Designing a helical minibinder against Bacillus cereus group serine O-acetyltransferase

The binder covers a face of serine O-acetyltransferase made of short strands and their connecting loops. Isoleucine, valine and methionine side chains form a nonpolar patch on the strands, with polar and charged residues around it.

Target sequence: MNIFITGADIGISAKIGEGLNIRHTNGIVIGNGVVIGKNCTILHQVTLGERYGDGSDPLHAYPIVGDNVVISTGVKIIGGISIGNNVMIGANAVVVKDVPANNIAIGIPAVNKLKKIEEVIK

Starting binder, 74 residues in three helices: SAEMIENVINAFEEELVKQPTFEDAAEVYKEGIENLKKLIEELEEGSEEYELAVEWLEIIEEEHELLMEMIAAQ

Folding the sequences together gives this model.
Amino acid sequence: MNIFITGADIGISAKIGEGLNIRHTNGIVIGNGVVIGKNCTILHQVTLGERYGDGSDPLHAYPIVGDNVVISTGVKIIGGISIGNNVMIGANAVVVKDVPANNIAIGIPAVNKLKKIEEVIK
Amino acid sequence: SAEMIENVINAFEEELVKQPTFEDAAEVYKEGIENLKKLIEELEEGSEEYELAVEWLEIIEEEHELLMEMIAAQ
């Protein structure tokens, strides 16, 4: 069972720290196993979820997000990866590998490759 | 064209990842916002390109605001 907040679909088992700032709620999906630290900001059309079809994951593996992270519009963070503290993830980035603390993570240099990344995710 | 907008955004992102500090990155945001506003001035109001560029401007402006908040919190 998921919690729906004005167009957001947040898994009831997600662990979300205090101070989460959701500036635009539509299109937000946060999977049940996701962990989000304190004082994070999430814009619209953001997905935090497990990686489908990953044979290396015998159980659901969900992102773990640190403190003071900004997740911009259209970002997809997929799989059992870690996002460090004080990270900004730029719009439409697809994050499938760990991001060190105090970094700006962007892009798919592949705006045209969003469909390929979505295919991997689905 | 949508390609023009993609090129402006790609150039902005390429410059952004080179910056060693959040403060340096904030200056790249300011330049990106300026460049996108100039592009919008050349586009036909109401066109698909215009609407896409305005949408990107709103995104980048909000990211800039949030980055400045992150800097202030350090």

Every structure and binding outcome here comes from computation, not experiment. Each mutant is made from the current lead, meaning the best design so far, and compared with it.

1. Binder Phe22 to Tyr is predicted to be severely detrimental to binding. In the starting design this ring on helix 2 rests against target Asn102, Asn103 and Ile104, while the mutant cannot be placed reliably on the target. Tyrosine adds only a hydroxyl, so I infer that the site lacks either room or a hydrogen-bond partner for it.

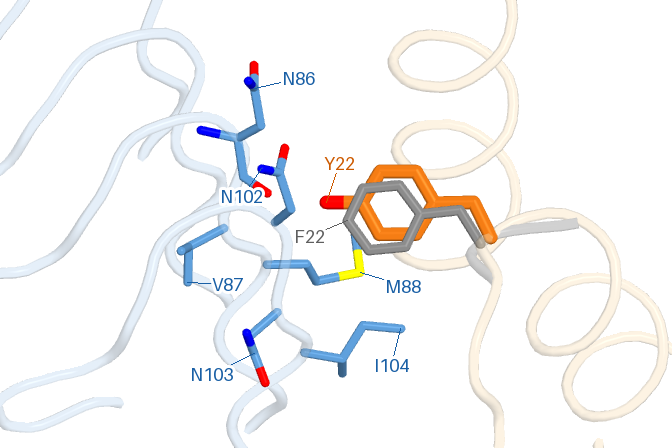
Phe22 to Tyr overlaid on the earlier pose near target Asn102, Asn103 and Ile104, with the old side chain gray, the new one orange and target residues blue. The close-ups each come from a single predicted structure, whose polar contacts are dashed; only those that persist from model to model count as bonds in the text.

2. Under binder Leu16 to Ala, predicted affinity moves sharply downward. The leucine reaches from helix 1 to target Ile104 and Ile106, and without it no convincing complex emerges. A lone methyl group is probably too short to cover those isoleucines.

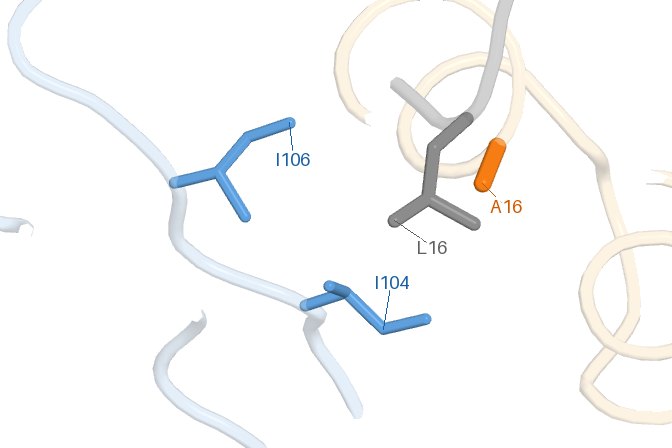
Leu16 to Ala overlaid on the earlier pose, beside target Ile104 and Ile106.

3. This mutant combines Glu62 to Met, Glu63 to Arg and Met70 to Asn, and is modelled as a far looser binder than the current lead. On helix 3, Glu62 forms a salt bridge with target Arg23, hydrogen-bonds to His24 and touches Leu43. Glu63 hydrogen-bonds to target Ser72 and the Ala91 backbone, while Met70 lies across target Val70, Asn86, Val87 and Met88. The mutant has no dependable pose, and losing either acid or the long nonpolar chain could be responsible.

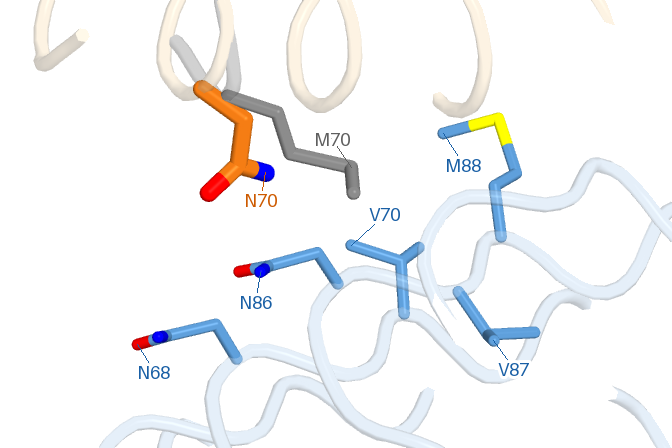
Met70 to Asn overlaid on the earlier pose, near target Val70, Asn86, Val87 and Met88.

4. For predicted binding, Asn10 to Gln, Phe22 to Tyr and Glu62 to Asp are together very harmful. Binder Asn10 only grazes target Val111, and aspartate keeps the charge at position 62 but has less reach toward target Arg23. The binding mode becomes uncertain, but Tyr22 does that alone, so we learn little about the other two edits.

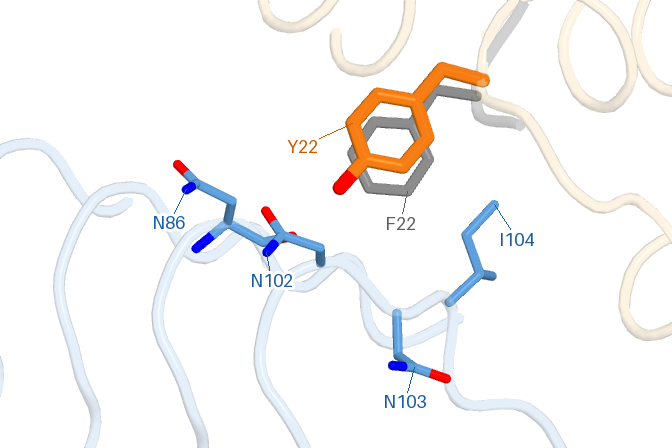
Phe22 to Tyr overlaid on the earlier pose, with target Asn86, Asn102, Asn103 and Ile104.

5. With Glu65 to Gln, Leu66 to Gly and Glu69 to Asp, computed affinity falls steeply. Both binder glutamates pair with target Arg23, and Leu66 sits against target Arg23, Thr41, Leu43 and Val70. The edits neutralize one acid, shorten the other and replace a large nonpolar side chain with helix-destabilizing glycine. Any of these might explain why the mutant finds no settled position.

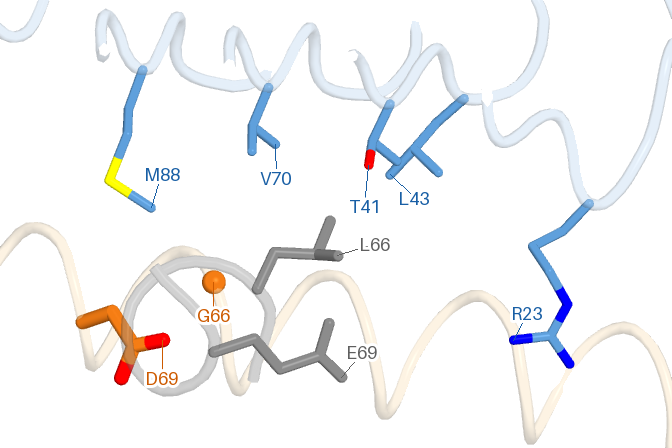
Leu66 to Gly and Glu69 to Asp, with target Arg23, Thr41, Leu43 and Val70.

6. Next come Leu16 to Met, Phe22 to Lys, Ala25 to Val and Tyr29 to Asn, giving a binder expected to be much weaker than the current lead. Binder Ala25 and Tyr29 only brush target Ile104 and Met88, respectively, whereas Leu16 and Phe22 make substantial contacts around Ile104. No trustworthy pose remains. I suspect the charged lysine replacing the ring, but the four edits cannot be separated.

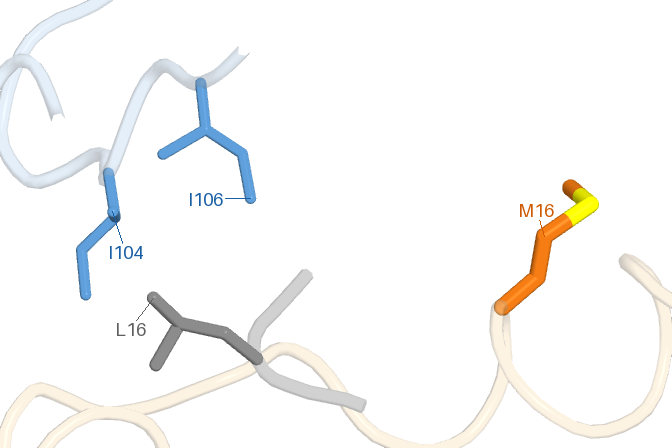
Leu16 to Met overlaid on the earlier pose, next to target Ile104 and Ile106.

7. Binder Glu65 to Tyr, on its own, is predicted to be strongly detrimental. The glutamate's listed partner is target Arg23, through a salt bridge, and the tyrosine mutant does not dock convincingly. A bulky neutral ring appears to be a poor substitute for that charge pairing. Mutant 5 also lacks this charge, which fits the same reading.

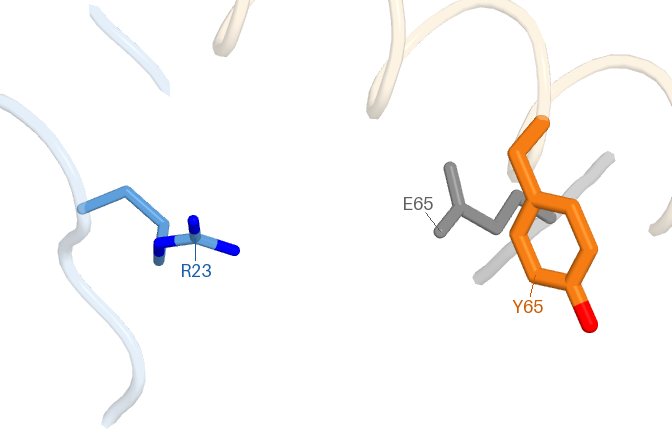
Glu65 to Tyr beside target Arg23.

8. Under Glu6 to Gln, Glu23 to Lys and Ala73 to Asn, predicted affinity moves upward. None of the old side chains holds a steady target contact, but the new binder Lys23 forms a salt bridge with target Glu118. Binder Val17 also shifts from target Ile106 to Val111, and both Val17 and Gln19 gain backbone hydrogen bonds with target Lys115. The charge reversal plausibly helps engage the target's C-terminal stretch, though it is not tested alone. All three edits carry forward in the new lead.

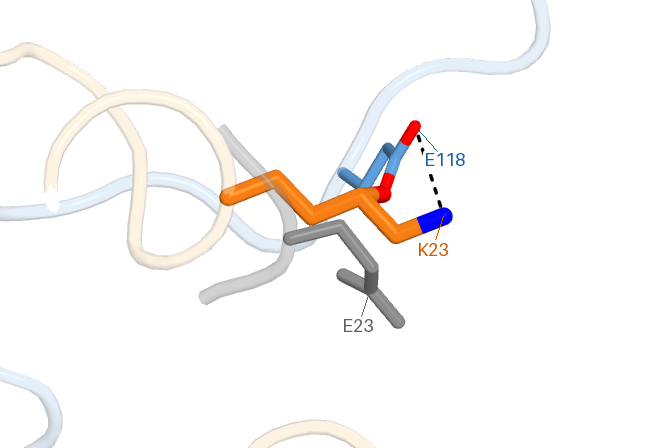
Binder Glu23 to Lys with target Glu118.

9. Here the edits are Val17 to Thr, Lys23 to Arg and Ala25 to Val, and the result is modelled as binding far more loosely than the current lead. Binder Val17 touches target Val111 and Asn112, and threonine brings a hydroxyl into that contact. Arginine keeps the positive charge facing target Glu118 but alters its geometry, while Val25 adds bulk near target Ile104. Each edit looks mild, and with no reliable pose the contacts cannot identify the cause.

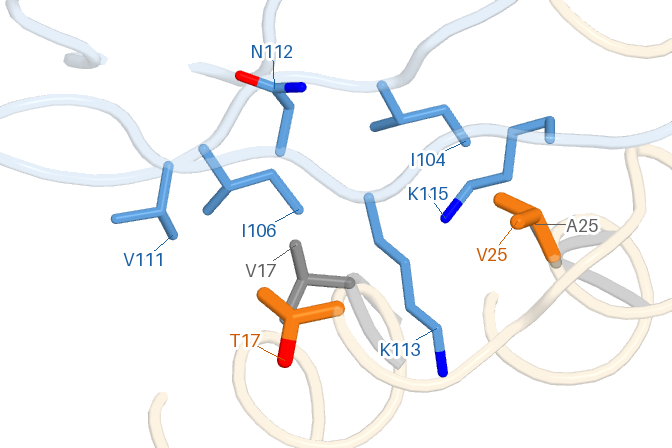
Val17 to Thr and Ala25 to Val overlaid on the earlier pose, near target Ile104, Val111, Asn112 and Lys115.

10. Taken together, Leu16 to Thr, Glu62 to Gln, Glu63 to Lys and Leu67 to Tyr are computed to be very damaging to binding. In the current lead, Leu16 contacts target Ile106 and Leu67 contacts target Met88. Both are reshaped, while the acid facing target Arg23 turns neutral and the one facing Ser72 turns positive. Lysine cannot accept hydrogen bonds as glutamate does, one of several possible reasons the complex becomes ill-defined.

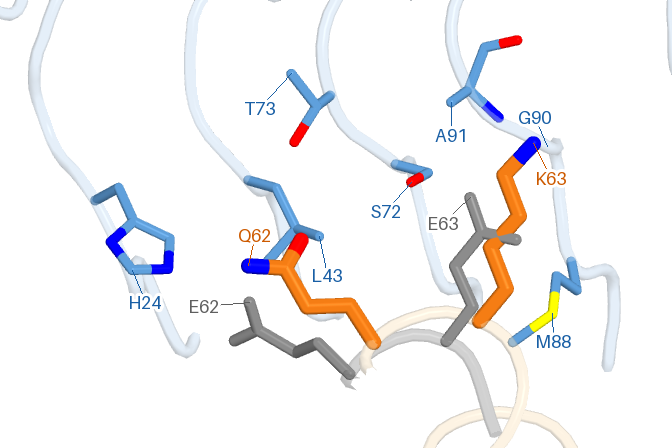
Glu63 to Lys and Glu62 to Gln overlaid on the earlier pose, with target His24, Leu43, Ser72 and Ala91.

11. With Leu16 to His, Phe22 to Met and Leu67 to Asn, expected affinity drops a long way. Polar residues replace the leucines on target Ile106 and Met88, and a flexible chain replaces the Phe22 ring, which now also touches target Lys115. The mutant has no clear placement, possibly because it covers the target's nonpolar patch less well.

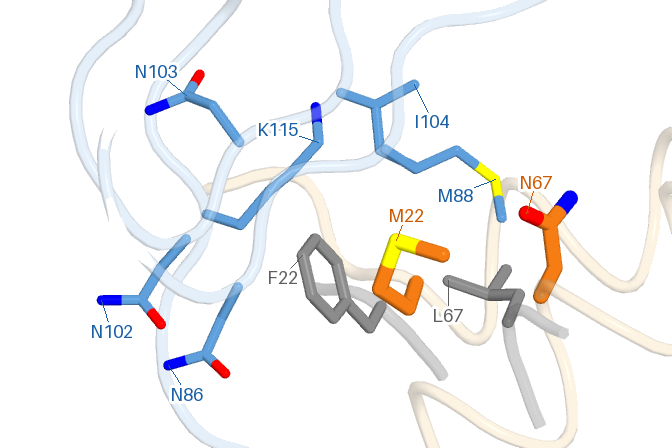
Phe22 to Met and Leu67 to Asn overlaid on the earlier pose, near target Met88, Asn102, Ile104 and Lys115.

12. This mutant carries Val17 to Leu, Gly32 to His, Glu41 to Lys and Glu69 to Gly, and is predicted to bind more tightly than the current lead. Binder Leu17 spans target Ile106 and Val111, giving up valine's contact with Asn112 and the backbone hydrogen bond to Lys115. Binder positions 32 and 41 have no steady target contact before or after. Gly69 loses the salt bridge to target Arg23, and binder Tyr29 leaves target Met88, so both contacts seem dispensable here. Leucine's longer reach may supply the gain, although replacing Gly32 could also steady helix 2. All four edits are kept.

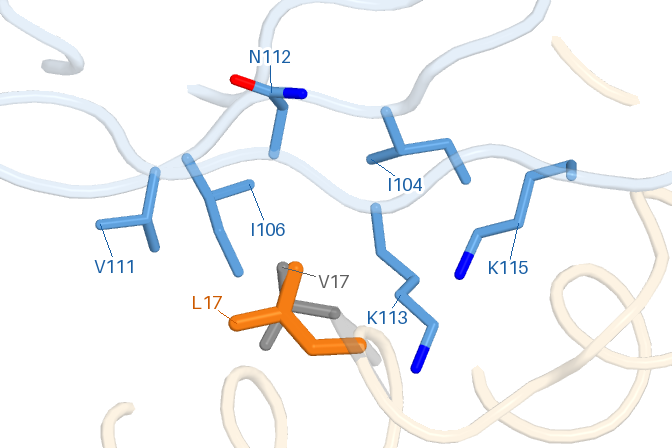
Val17 to Leu among target Ile106, Val111, Asn112 and Lys115.

13. For binding to the target, Thr21 to Tyr, Glu63 to Asn and Met70 to Tyr are predicted to be heavily detrimental. Binder Thr21 only skims target Lys115 and Lys116. Asparagine is shorter than the glutamate that reaches target Ser72 and Ala91, and a rigid tyrosine may not follow the surface around target Val70 and Met88 as methionine does. With the pose unresolved, these remain guesses.

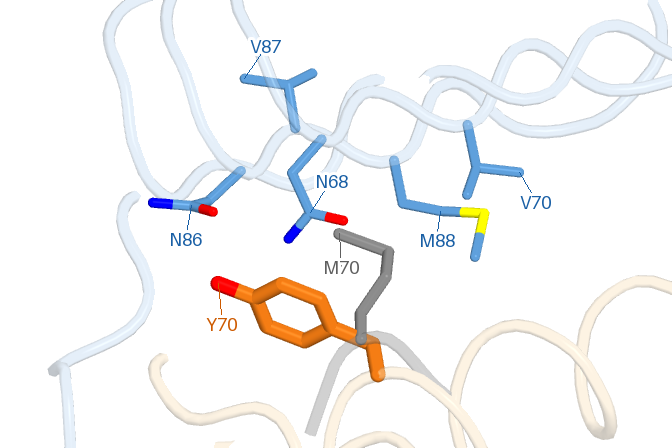
Met70 to Tyr overlaid on the earlier pose, near target Val70, Asn86, Val87 and Met88.

14. Under Thr21 to Tyr, Glu63 to Ser, Leu66 to Glu and Met70 to Gln, modelled affinity moves far downward. Binder Leu66 normally lies on target Thr41, Leu43 and Val70, so glutamate would put a charge against a largely nonpolar surface. Gln70 adds polarity next door, and Ser63 probably falls short of glutamate's partners. No credible complex forms, and Tyr21, shared with mutant 13, could contribute too.

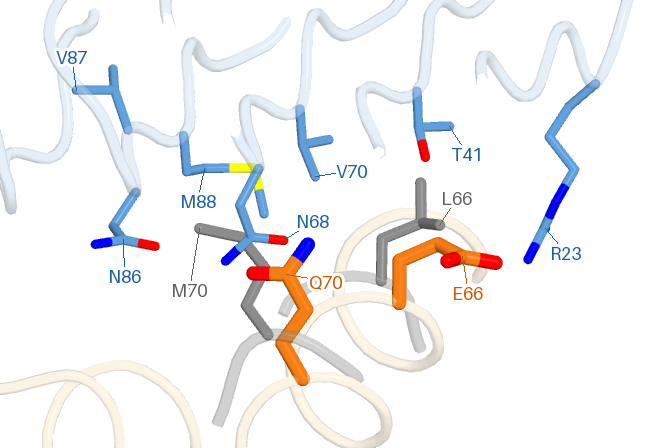
Leu66 to Glu and Met70 to Gln overlaid on the earlier pose, with target Thr41, Val70, Val87 and Met88.

15. The edit here is binder Val28 to Tyr, and the result is a tighter predicted binder than the current lead. Neither side chain makes steady contact with the target. Elsewhere, binder Leu17 picks up target Lys113 and a backbone hydrogen bond with Lys115, Glu63 gains contact with target Met88, and Trp56 leaves target Ala91. The effect looks indirect, perhaps a small change in how the helices sit together. Tyr28 carries forward.

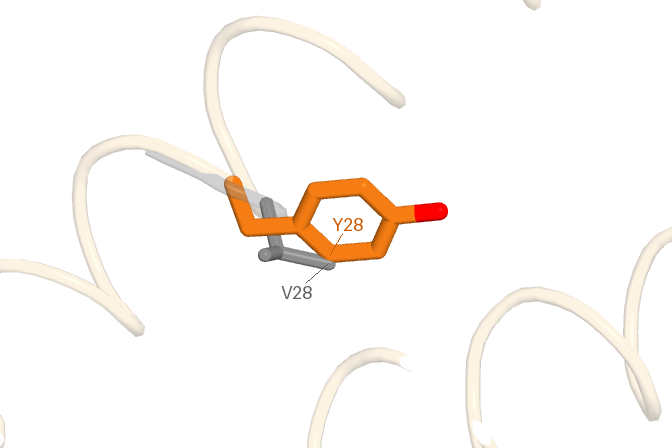
Val28 to Tyr, with no target residue close enough to be drawn.

16. The combination of Leu17 to Glu, Gln19 to Leu, Glu63 to Leu and Gln74 to Asn is computed to harm binding greatly. Glu17 would put a charge where leucine meets target Ile106, Val111 and Lys113, and the Leu63 side chain cannot hydrogen-bond to target Ser72 or Ala91. Binder Gln19's backbone hydrogen bond with target Lys115 and Gln74's contact with target Asn86 may also be disturbed. The mutant lacks a dependable pose, so the blame cannot be divided.

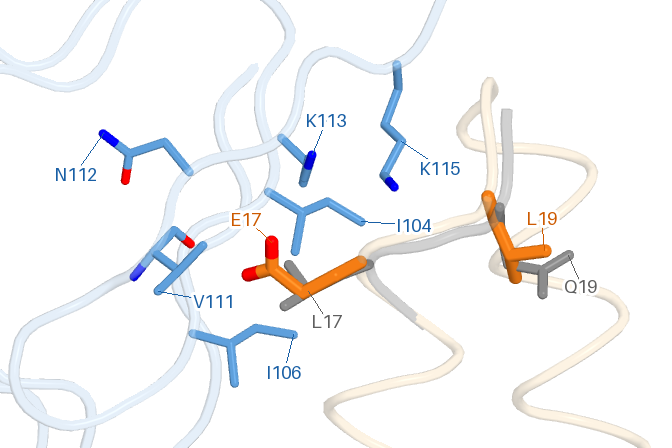
Leu17 to Glu and Gln19 to Leu overlaid on the earlier pose, near target Ile106, Val111, Lys113 and Lys115.

The best design overall is mutant 15, which has a confidently modelled interface and is predicted to bind far better than the start. It carries Gln6, Leu17, Lys23, Tyr28, His32, Lys41, Gly69 and Asn73.

Final sequence: SAEMIQNVINAFEEELLKQPTFKDAAEYYKEHIENLKKLIKELEEGSEEYELAVEWLEIIEEEHELLMGMIANQ

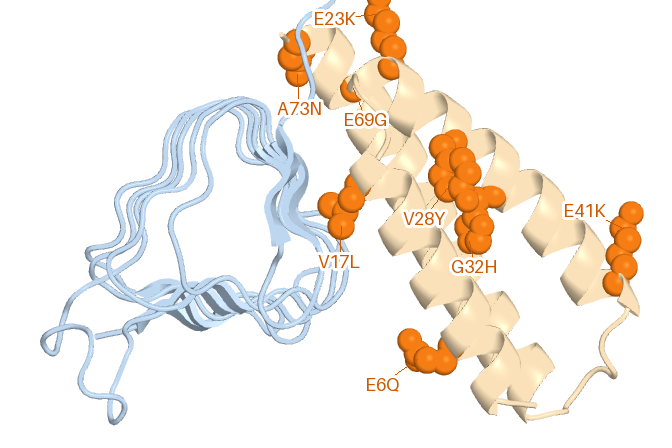
The whole final complex, with the target pale blue, the binder pale orange and side chains that differ from the start as orange spheres.

For this target, the predictions favor nonpolar cover over the strands: binder Leu16 and Phe22 at target Ile104, Leu17 at Ile106 and Val111, Leu66 at Leu43 and Val70, and Met70 at Val70 and Met88. They also favor glutamates at binder positions 62 and 65, facing target Arg23, and at 63, facing Ser72 and Ala91. The end of helix 1 and the following loop add backbone hydrogen bonds with target Lys115 and Lys116.

Single edits give the firmest guidance: avoid alanine at binder position 16 and tyrosine at 22 or 65, and prefer tyrosine to valine at 28, away from the interface. Polar residues at 17, 66 or 70 and replacements for Glu62 or Glu63 also look unfavorable, though they appear only in combinations. The predictions do not require an acid at 69, and Lys23's salt bridge to target Glu118 is not among the final contacts, so I would protect the nonpolar contacts and the three helix 3 glutamates first.